Biochemist: The target is a DUF2384 domain-containing protein from Cytophagales, possibly a single domain of it: MVLEARKGVPATTAFEVAEAFQLQANELEAIYELSTKTLRNYSQEKKPLSPASSEKTLKIIALYNLGVEVFGEAAAFLRWLDKPAHGLDGEVPLKLLETTGGIDLVTEELQRIAHGDLS

The starting nanobody, numbered sequentially along its chain: QVQLVQSGGGLVQAGGSLRLSCAASVRIFPPFSMGWYRQAPGKQRELVADISILLFPKYADSGKGRFTISRDNAKNTVYLQMNRLKPEDTAVYYCHAVLGQWGGEEAWGQGTQVTVSS

Backbone model:
Amino acid sequence: MVLEARKGVPATTAFEVAEAFQLQANELEAIYELSTKTLRNYSQEKKPLSPASSEKTLKIIALYNLGVEVFGEAAAFLRWLDKPAHGLDGEVPLKLLETTGGIDLVTEELQRIAHGDLS
Amino acid sequence: QVQLVQSGGGLVQAGGSLRLSCAASVRIFPPFSMGWYRQAPGKQRELVADISILLFPKYADSGKGRFTISRDNAKNTVYLQMNRLKPEDTAVYYCHAVLGQWGGEEAWGQGTQVTVSS
């Protein structure tokens, strides 16, 4: 993961993330701290995201795969993302994805759910 | 040192179906892309289908509407369901995986023969 972030993730991946998570433009822009116009230009030029945005993107991809596995299907995972989560002190998990720390918190909560922290 | 182990393939009558499978030995992070290429005698290896880590499929025109690609990221396994097979689909099918986002690390399976008789 770290080695791939150092190489720079293609900007086109940001739009794939947006489609998978069904992000609105403002949500995508908050995650990447760039306008959708700038991201489109980077994508057309085959330009990499910054190292920080690349690492964030790789973490978000891993989070998506875990979430789909935990909930069994993407639609169920996305519904969970969009609602306040008790295990996250009532925060909406989707909102936490704007920062690397927030992504880590959501990932940890998904791991707790996956490992049967059901008692 | 990623290994791709293919299964499936064989001889089938025109109009029939086959399912190809390919498992990758990657443990830390799933391949960024997995898919299938094919090579008929005297032809260059060509894309059949691939599917991204975010489950977005891409199909070559030759199999579009007849072939379905899917992947299970927990098992690092990709599947190709081939329906309504034609003699023109006869080829060696190769599993392919891209481990890096820019295509810097990739692996190929051993190949499996698919033969479609008329």

Structural biologist: Every structure and binding outcome here is a computational prediction, and none comes from an assay.

Biochemist: Following L54Y, in the binder's CDR2, how does it compare with the starting design?

Structural biologist: It is predicted to bind worse. Tyrosine replaces a branched aliphatic side chain with a larger, more polar ring, but neither version has a reliable position on the target, so contacts can't tell us why.

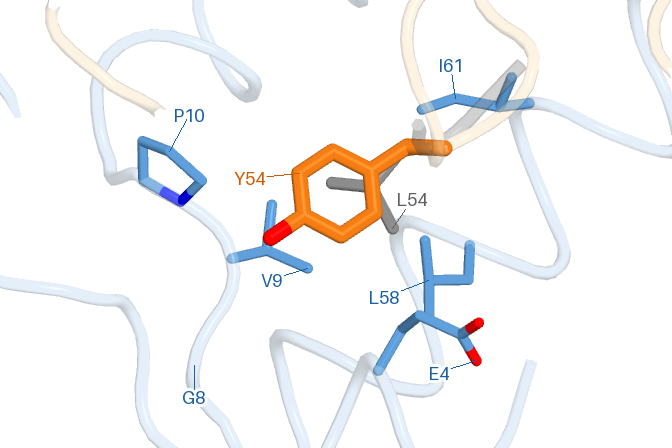
L54Y near target E4, P10, L58 and I61, with the old binder laid onto the new pose; the old side chain is gray, the new one orange and the target's residues blue. Throughout, dashed lines are the polar contacts of just the one model drawn; the discussion ignores those that don't recur across predictions.

Biochemist: Suppose Q101Y were present in CDR3. Would this be a poorer binder?

Structural biologist: No, it is modelled as about as good as before. A flexible amide becomes an aromatic ring, yet the placement stays uncertain. The starting design remains the current lead.

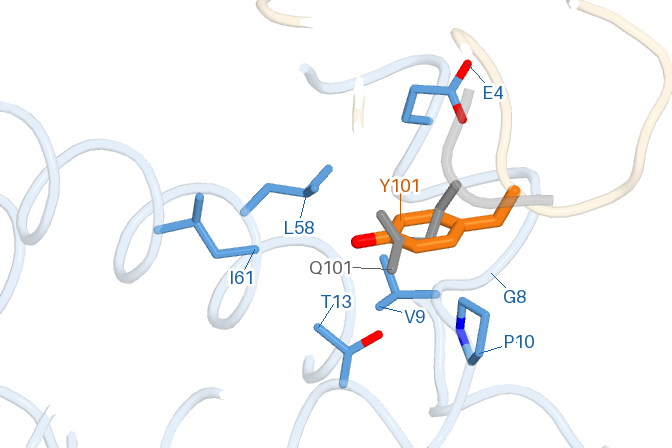
Q101Y with target E4, P10, T13, L58 and I61.

Biochemist: What consequence does I53S have?

Structural biologist: Predicted binding becomes weaker. Serine removes most of a hydrophobic side chain from CDR2, though without a dependable pose I can't point to a lost contact.

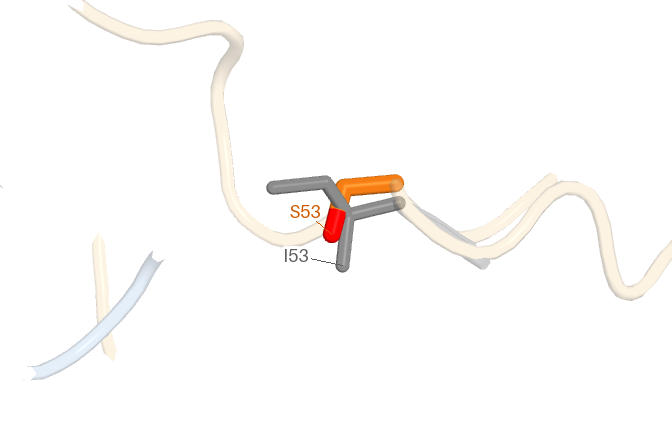
I53S, with the old binder laid onto the new pose and no target residue close enough to draw.

Biochemist: Would it bind better or worse after F56H in CDR2, together with L99K and W102F in CDR3?

Structural biologist: Worse, apparently, in the prediction. Two hydrophobic side chains become polar or charged, and a large ring shrinks. The docking is still unresolved, and no single mutation can be blamed.

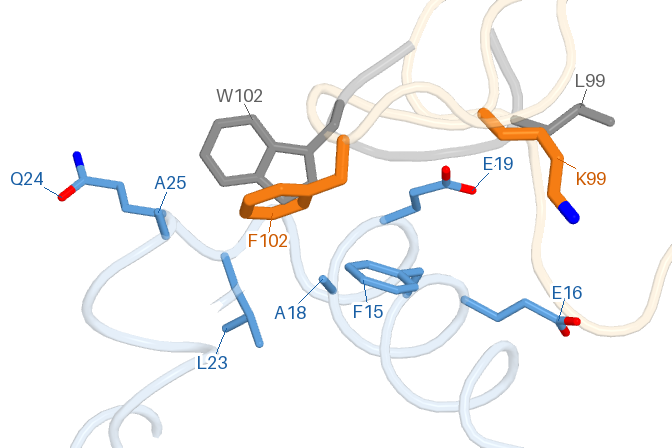
W102F and L99K near target F15, E16, E19 and L23, with the old binder laid onto the new pose.

Biochemist: Is L54I an improvement or a regression?

Structural biologist: A predicted regression. Isoleucine keeps leucine's size but branches nearer the backbone. Since tyrosine also does worse, I infer that leucine's particular shape may matter, although no trustworthy contacts back that up.

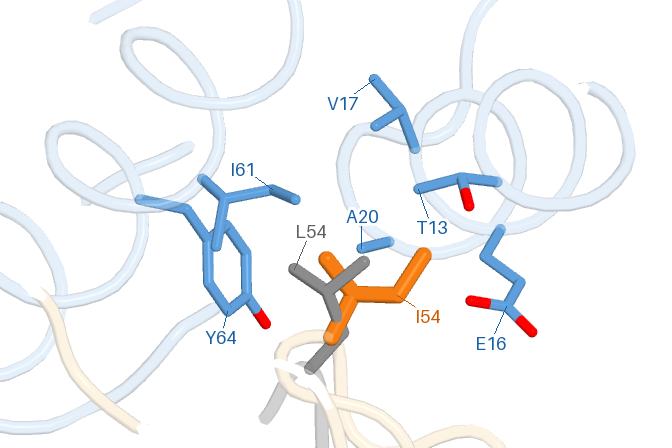
L54I with target T13, E16, V17, A20, I61 and Y64.

Biochemist: Following F56Y alone, how does the binder compare with the current lead?

Structural biologist: It is expected to bind worse. The mutation only adds a hydroxyl to the CDR2 ring, and the complex is too poorly defined to explain the drop.

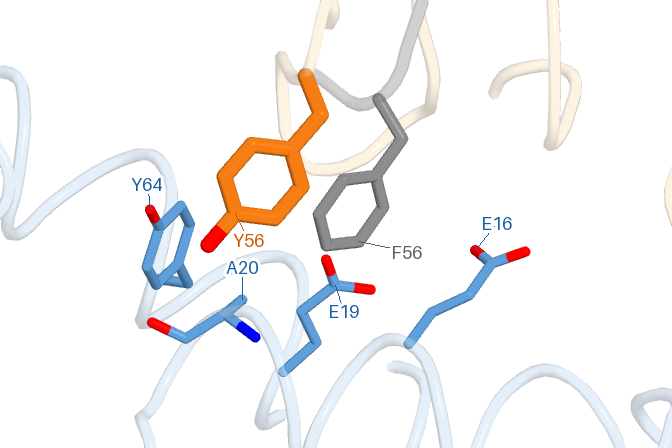
F56Y with target E16, E19, A20 and Y64.

Biochemist: Suppose F29Y in CDR1 came with L54F and F56Y. Would that make a poorer binder?

Structural biologist: Yes, a poorer one, by prediction. All three side chains grow, and the binder still doesn't settle. F56Y is unfavorable alone, so this step says little about the other two.

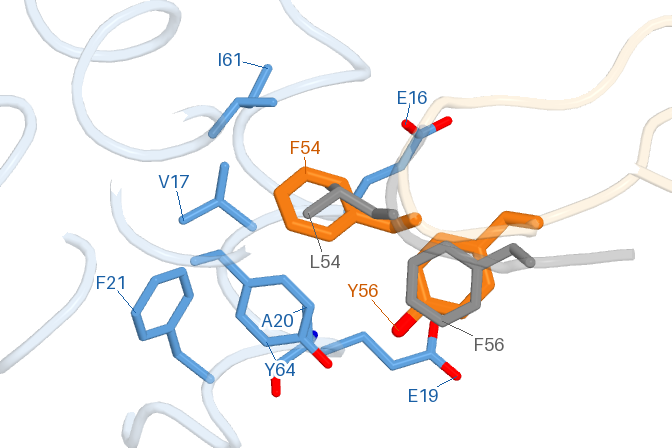
L54F and F56Y with target E16, V17, A20, F21, I61 and Y64.

Biochemist: What does I53V do to binding?

Structural biologist: Computed binding weakens. Valine is just one carbon shorter than isoleucine. Taken with serine, that suggests this CDR2 position dislikes losing bulk, but the pose remains unreliable.

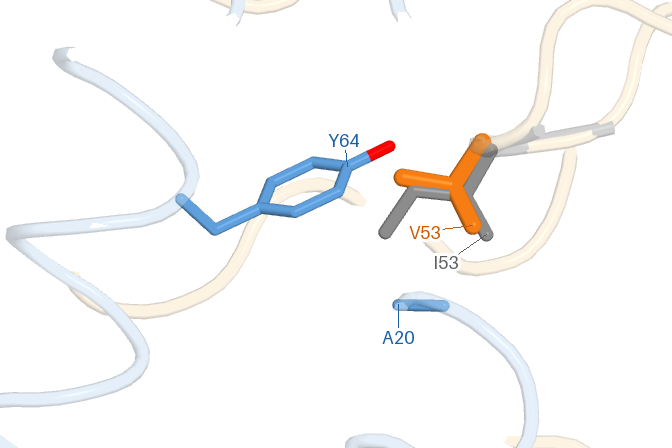
I53V near target A20 and Y64, with the old binder laid onto the new pose.

Biochemist: Better or worse after F29S, I53E and G100D, one in each CDR?

Structural biologist: Worse, according to the prediction. The step strips out an aromatic ring, adds two negative charges and replaces a flexible glycine. With no settled interface, I can't separate those effects.

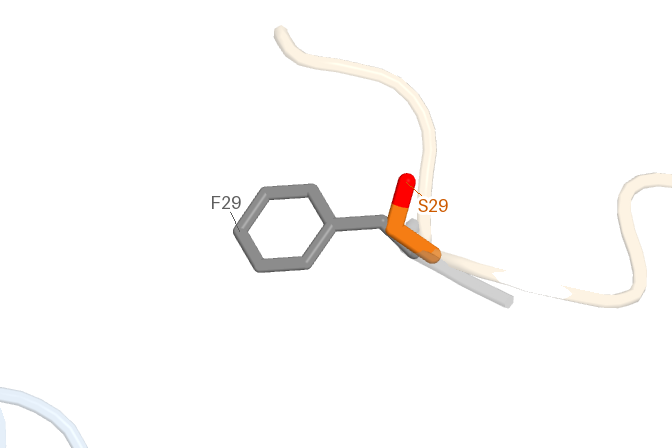
F29S, with the old binder laid onto the new pose and no target residue close enough to draw.

Biochemist: Is F32M, in CDR1, an improvement or a regression?

Structural biologist: Neither; it is predicted to perform on par. Methionine keeps the position hydrophobic while giving up the ring, and the placement is as uncertain as ever. The current lead is still the starting design.

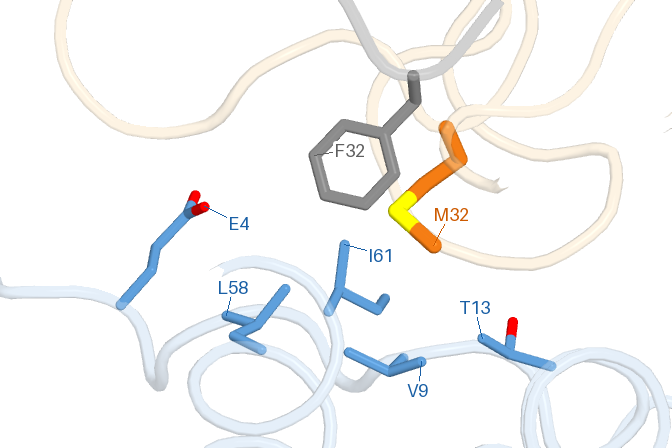
F32M with target E4, V9, T13, L58 and I61.

Biochemist: Following G104E, in CDR3, how does the binder compare?

Structural biologist: It is predicted to bind far better, and it becomes the current lead. The glycine version has no dependable pose, whereas E104 forms a salt bridge with K7, on a helix near the target's N-terminus. Glycine has no side chain to offer that lysine, while glutamate brings both reach and opposite charge. I infer that the pairing helps fix the binder's orientation, and replacing glycine may also restrain the loop.

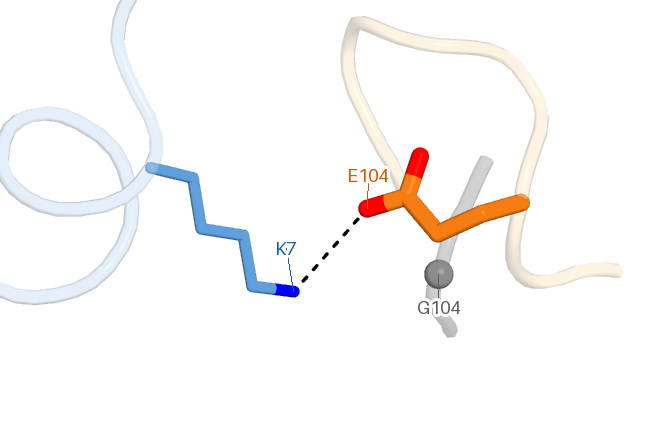
G104E with target K7.

Biochemist: Suppose F56L were added to that. Would the binder become poorer?

Structural biologist: No, it is modelled as a better one, and we carry it forward. F56 rests against the target's E19 and A20; L56 keeps both and also reaches E16 on the same helix. Leucine probably fits the small alanine and the carbon stretches of those glutamates more comfortably than a flat ring does. Elsewhere, the binder's W102 gains a hydrogen bond to the backbone of target K7, while its F29 loses touch with target I61, so the effect may not be purely local.

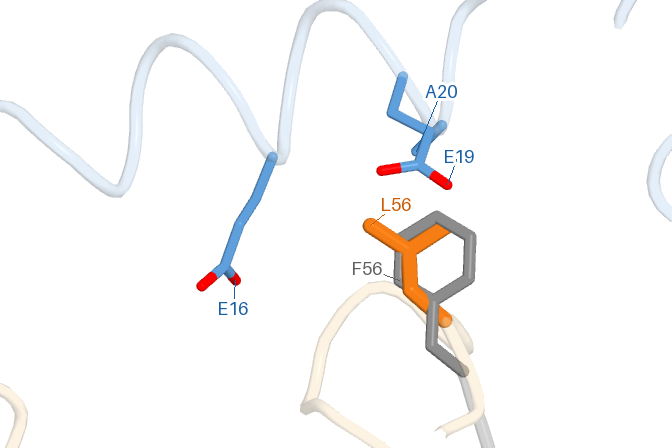
F56L with target E16, E19 and A20.

Biochemist: What consequence does F32Y have in CDR1?

Structural biologist: Predicted binding becomes weaker, so we keep the current lead. F32 lies against the target's L58, whereas Y32 leans on V9, in a target loop. CDR3 also loses backbone hydrogen bonds to the target, from Q101 to G8 and from W102 to K7. My reading is that, with these neighbors, the added hydroxyl shifts the ring and disturbs CDR3 without finding a polar partner of its own.

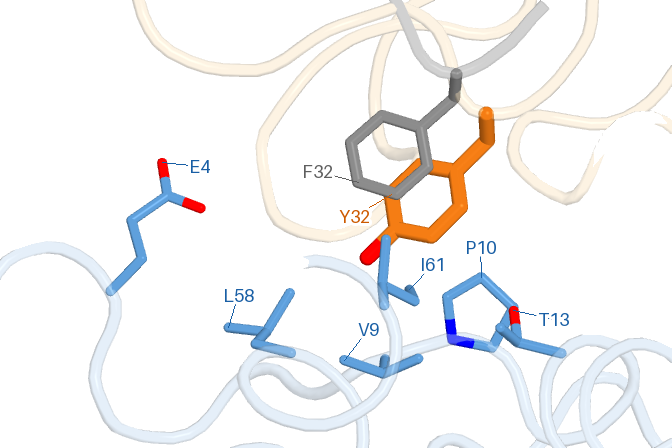
F32Y with target E4, V9, P10, T13, L58 and I61.

Biochemist: Would it bind better or worse after E105D?

Structural biologist: Neither; predicted binding is similar, and the current lead stays. This CDR3 position makes no lasting contact with the target as either glutamate or aspartate. Shortening it while keeping the charge plausibly changes little that the target encounters.

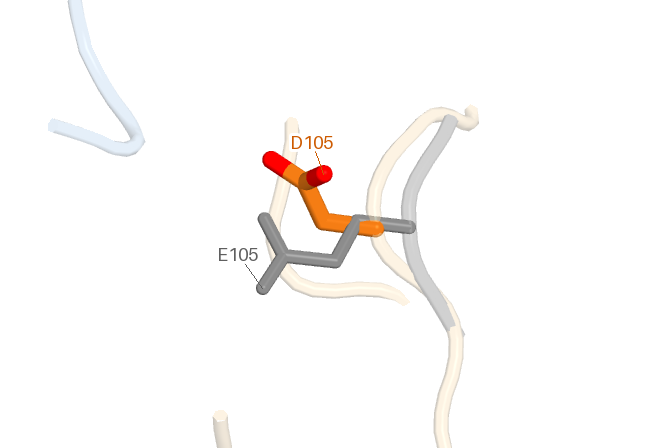
E105D, with no target residue close enough to draw.

Biochemist: Is L56N an improvement or a regression?

Structural biologist: A large predicted regression, so leucine stays. L56 sits against the target's E16, E19 and A20. Asparagine still touches E19 and makes a hydrogen bond to the backbone of E16, but it gives up A20, and the neighboring binder residue L55 comes away from target V68. The two side chains are similar in size, so I infer that this spot wants a nonpolar surface. A new hydrogen bond need not repay lost hydrophobic contact.

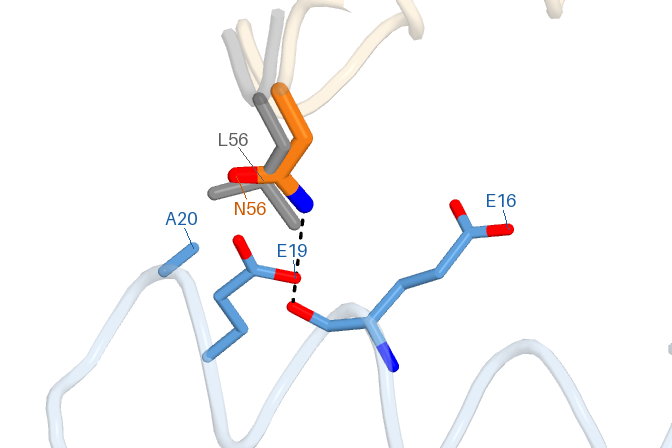
L56N with target E16, E19 and A20.

Biochemist: Following L55K, next door in CDR2, how does the binder compare with the current lead?

Structural biologist: It is expected to bind far worse, and the mutation is dropped. L55 nestles against Y64 and V68 on a target helix, while lysine holds no steady contact. The binder's framework residue N73 also leaves target N65, and its Q101 loses hydrogen bonds to the backbones of target E4 and G8. A charge is costly to bury against a ring and a valine, and such scattered losses suggest that L55 helps seat the whole binder.

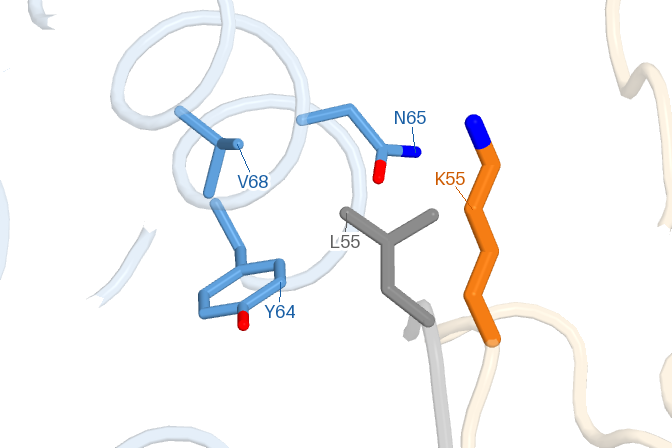
L55K with target Y64, N65 and V68.

Biochemist: Suppose F32Y, Q101Y and E105D were present together. Would this be a poorer binder?

Structural biologist: No, a better one in the prediction, and all three are kept. Q101 touches the target's P10 and hydrogen-bonds to the backbones of E4 and G8. Y101 trades those bonds for broad contact with target E4, P10, T13, L58 and I61. The binder's residue 32 leaves L58 and, as tyrosine, hydrogen-bonds to target E16. D105 still has no lasting contact, and the bond from binder W102 to target K7 is lost.

Possibly Y101 takes over the hydrophobic surface around L58 while Y32 finds a partner for its hydroxyl. That is inference, and no mutation earns the credit alone: singly, F32Y is unfavorable, E105D is neutral, and Q101Y is neutral in the unsettled starting design.

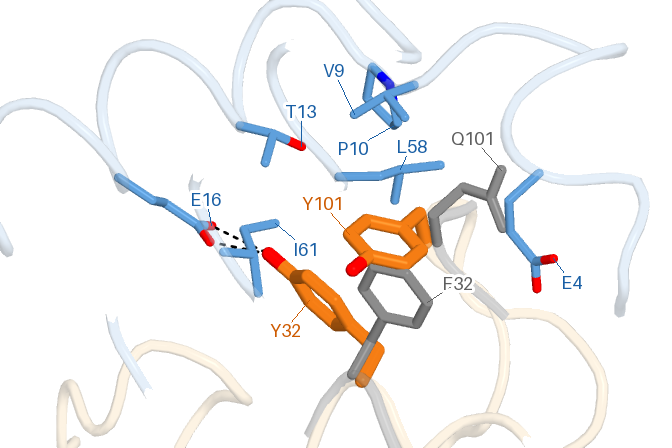
Q101Y and F32Y with target E4, P10, T13, E16, L58 and I61.

Biochemist: Which design is best overall?

Structural biologist: That one, carrying F32Y, F56L, Q101Y, G104E and E105D. It is predicted to bind far better than the start, with a confidently modelled interface: QVQLVQSGGGLVQAGGSLRLSCAASVRIFPPYSMGWYRQAPGKQRELVADISILLLPKYADSGKGRFTISRDNAKNTVYLQMNRLKPEDTAVYYCHAVLGYWGEDEAWGQGTQVTVSS

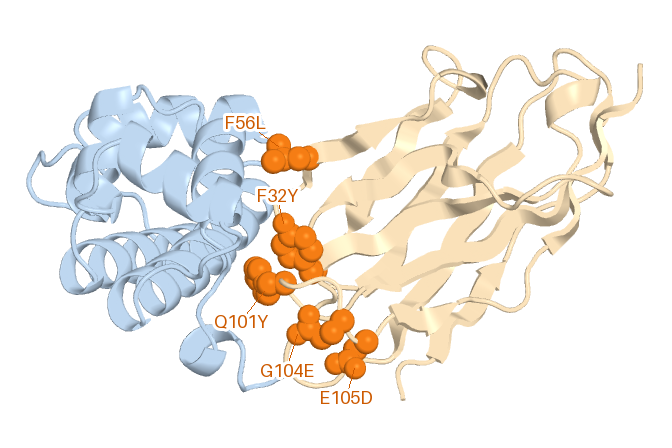
The whole final complex, with the target pale blue, the binder pale orange and the side chains that differ from the start as orange spheres.

Biochemist: So what does this target want from a binder?

Structural biologist: The predictions favor a hydrophobic CDR2 laid across the target's helices. I53 meets target I61, and its backbone hydrogen-bonds to N65. L54 lies among target E16, V17, A20, I61 and Y64; L55 covers Y64 and V68; and L56 covers E16, E19 and A20.

In CDR3, they favor glutamate at 104 to pair with target K7, even with the like-charged E4 nearby. They also favor tyrosine at 101, spanning target P10, L58 and I61, in company with a CDR1 tyrosine at 32 that bonds to E16. Binder W102 bonds to the target's G8 backbone and rests on P10, K46 and P48, while binder F29 touches V2 and N73 bonds to N65. Position 105 takes either acid.

They argue against lysine at 55, asparagine or an aromatic ring at 56, and F32Y on its own. Shrinking I53 or replacing L54 also looks unfavorable, though that evidence comes from designs with uncertain poses.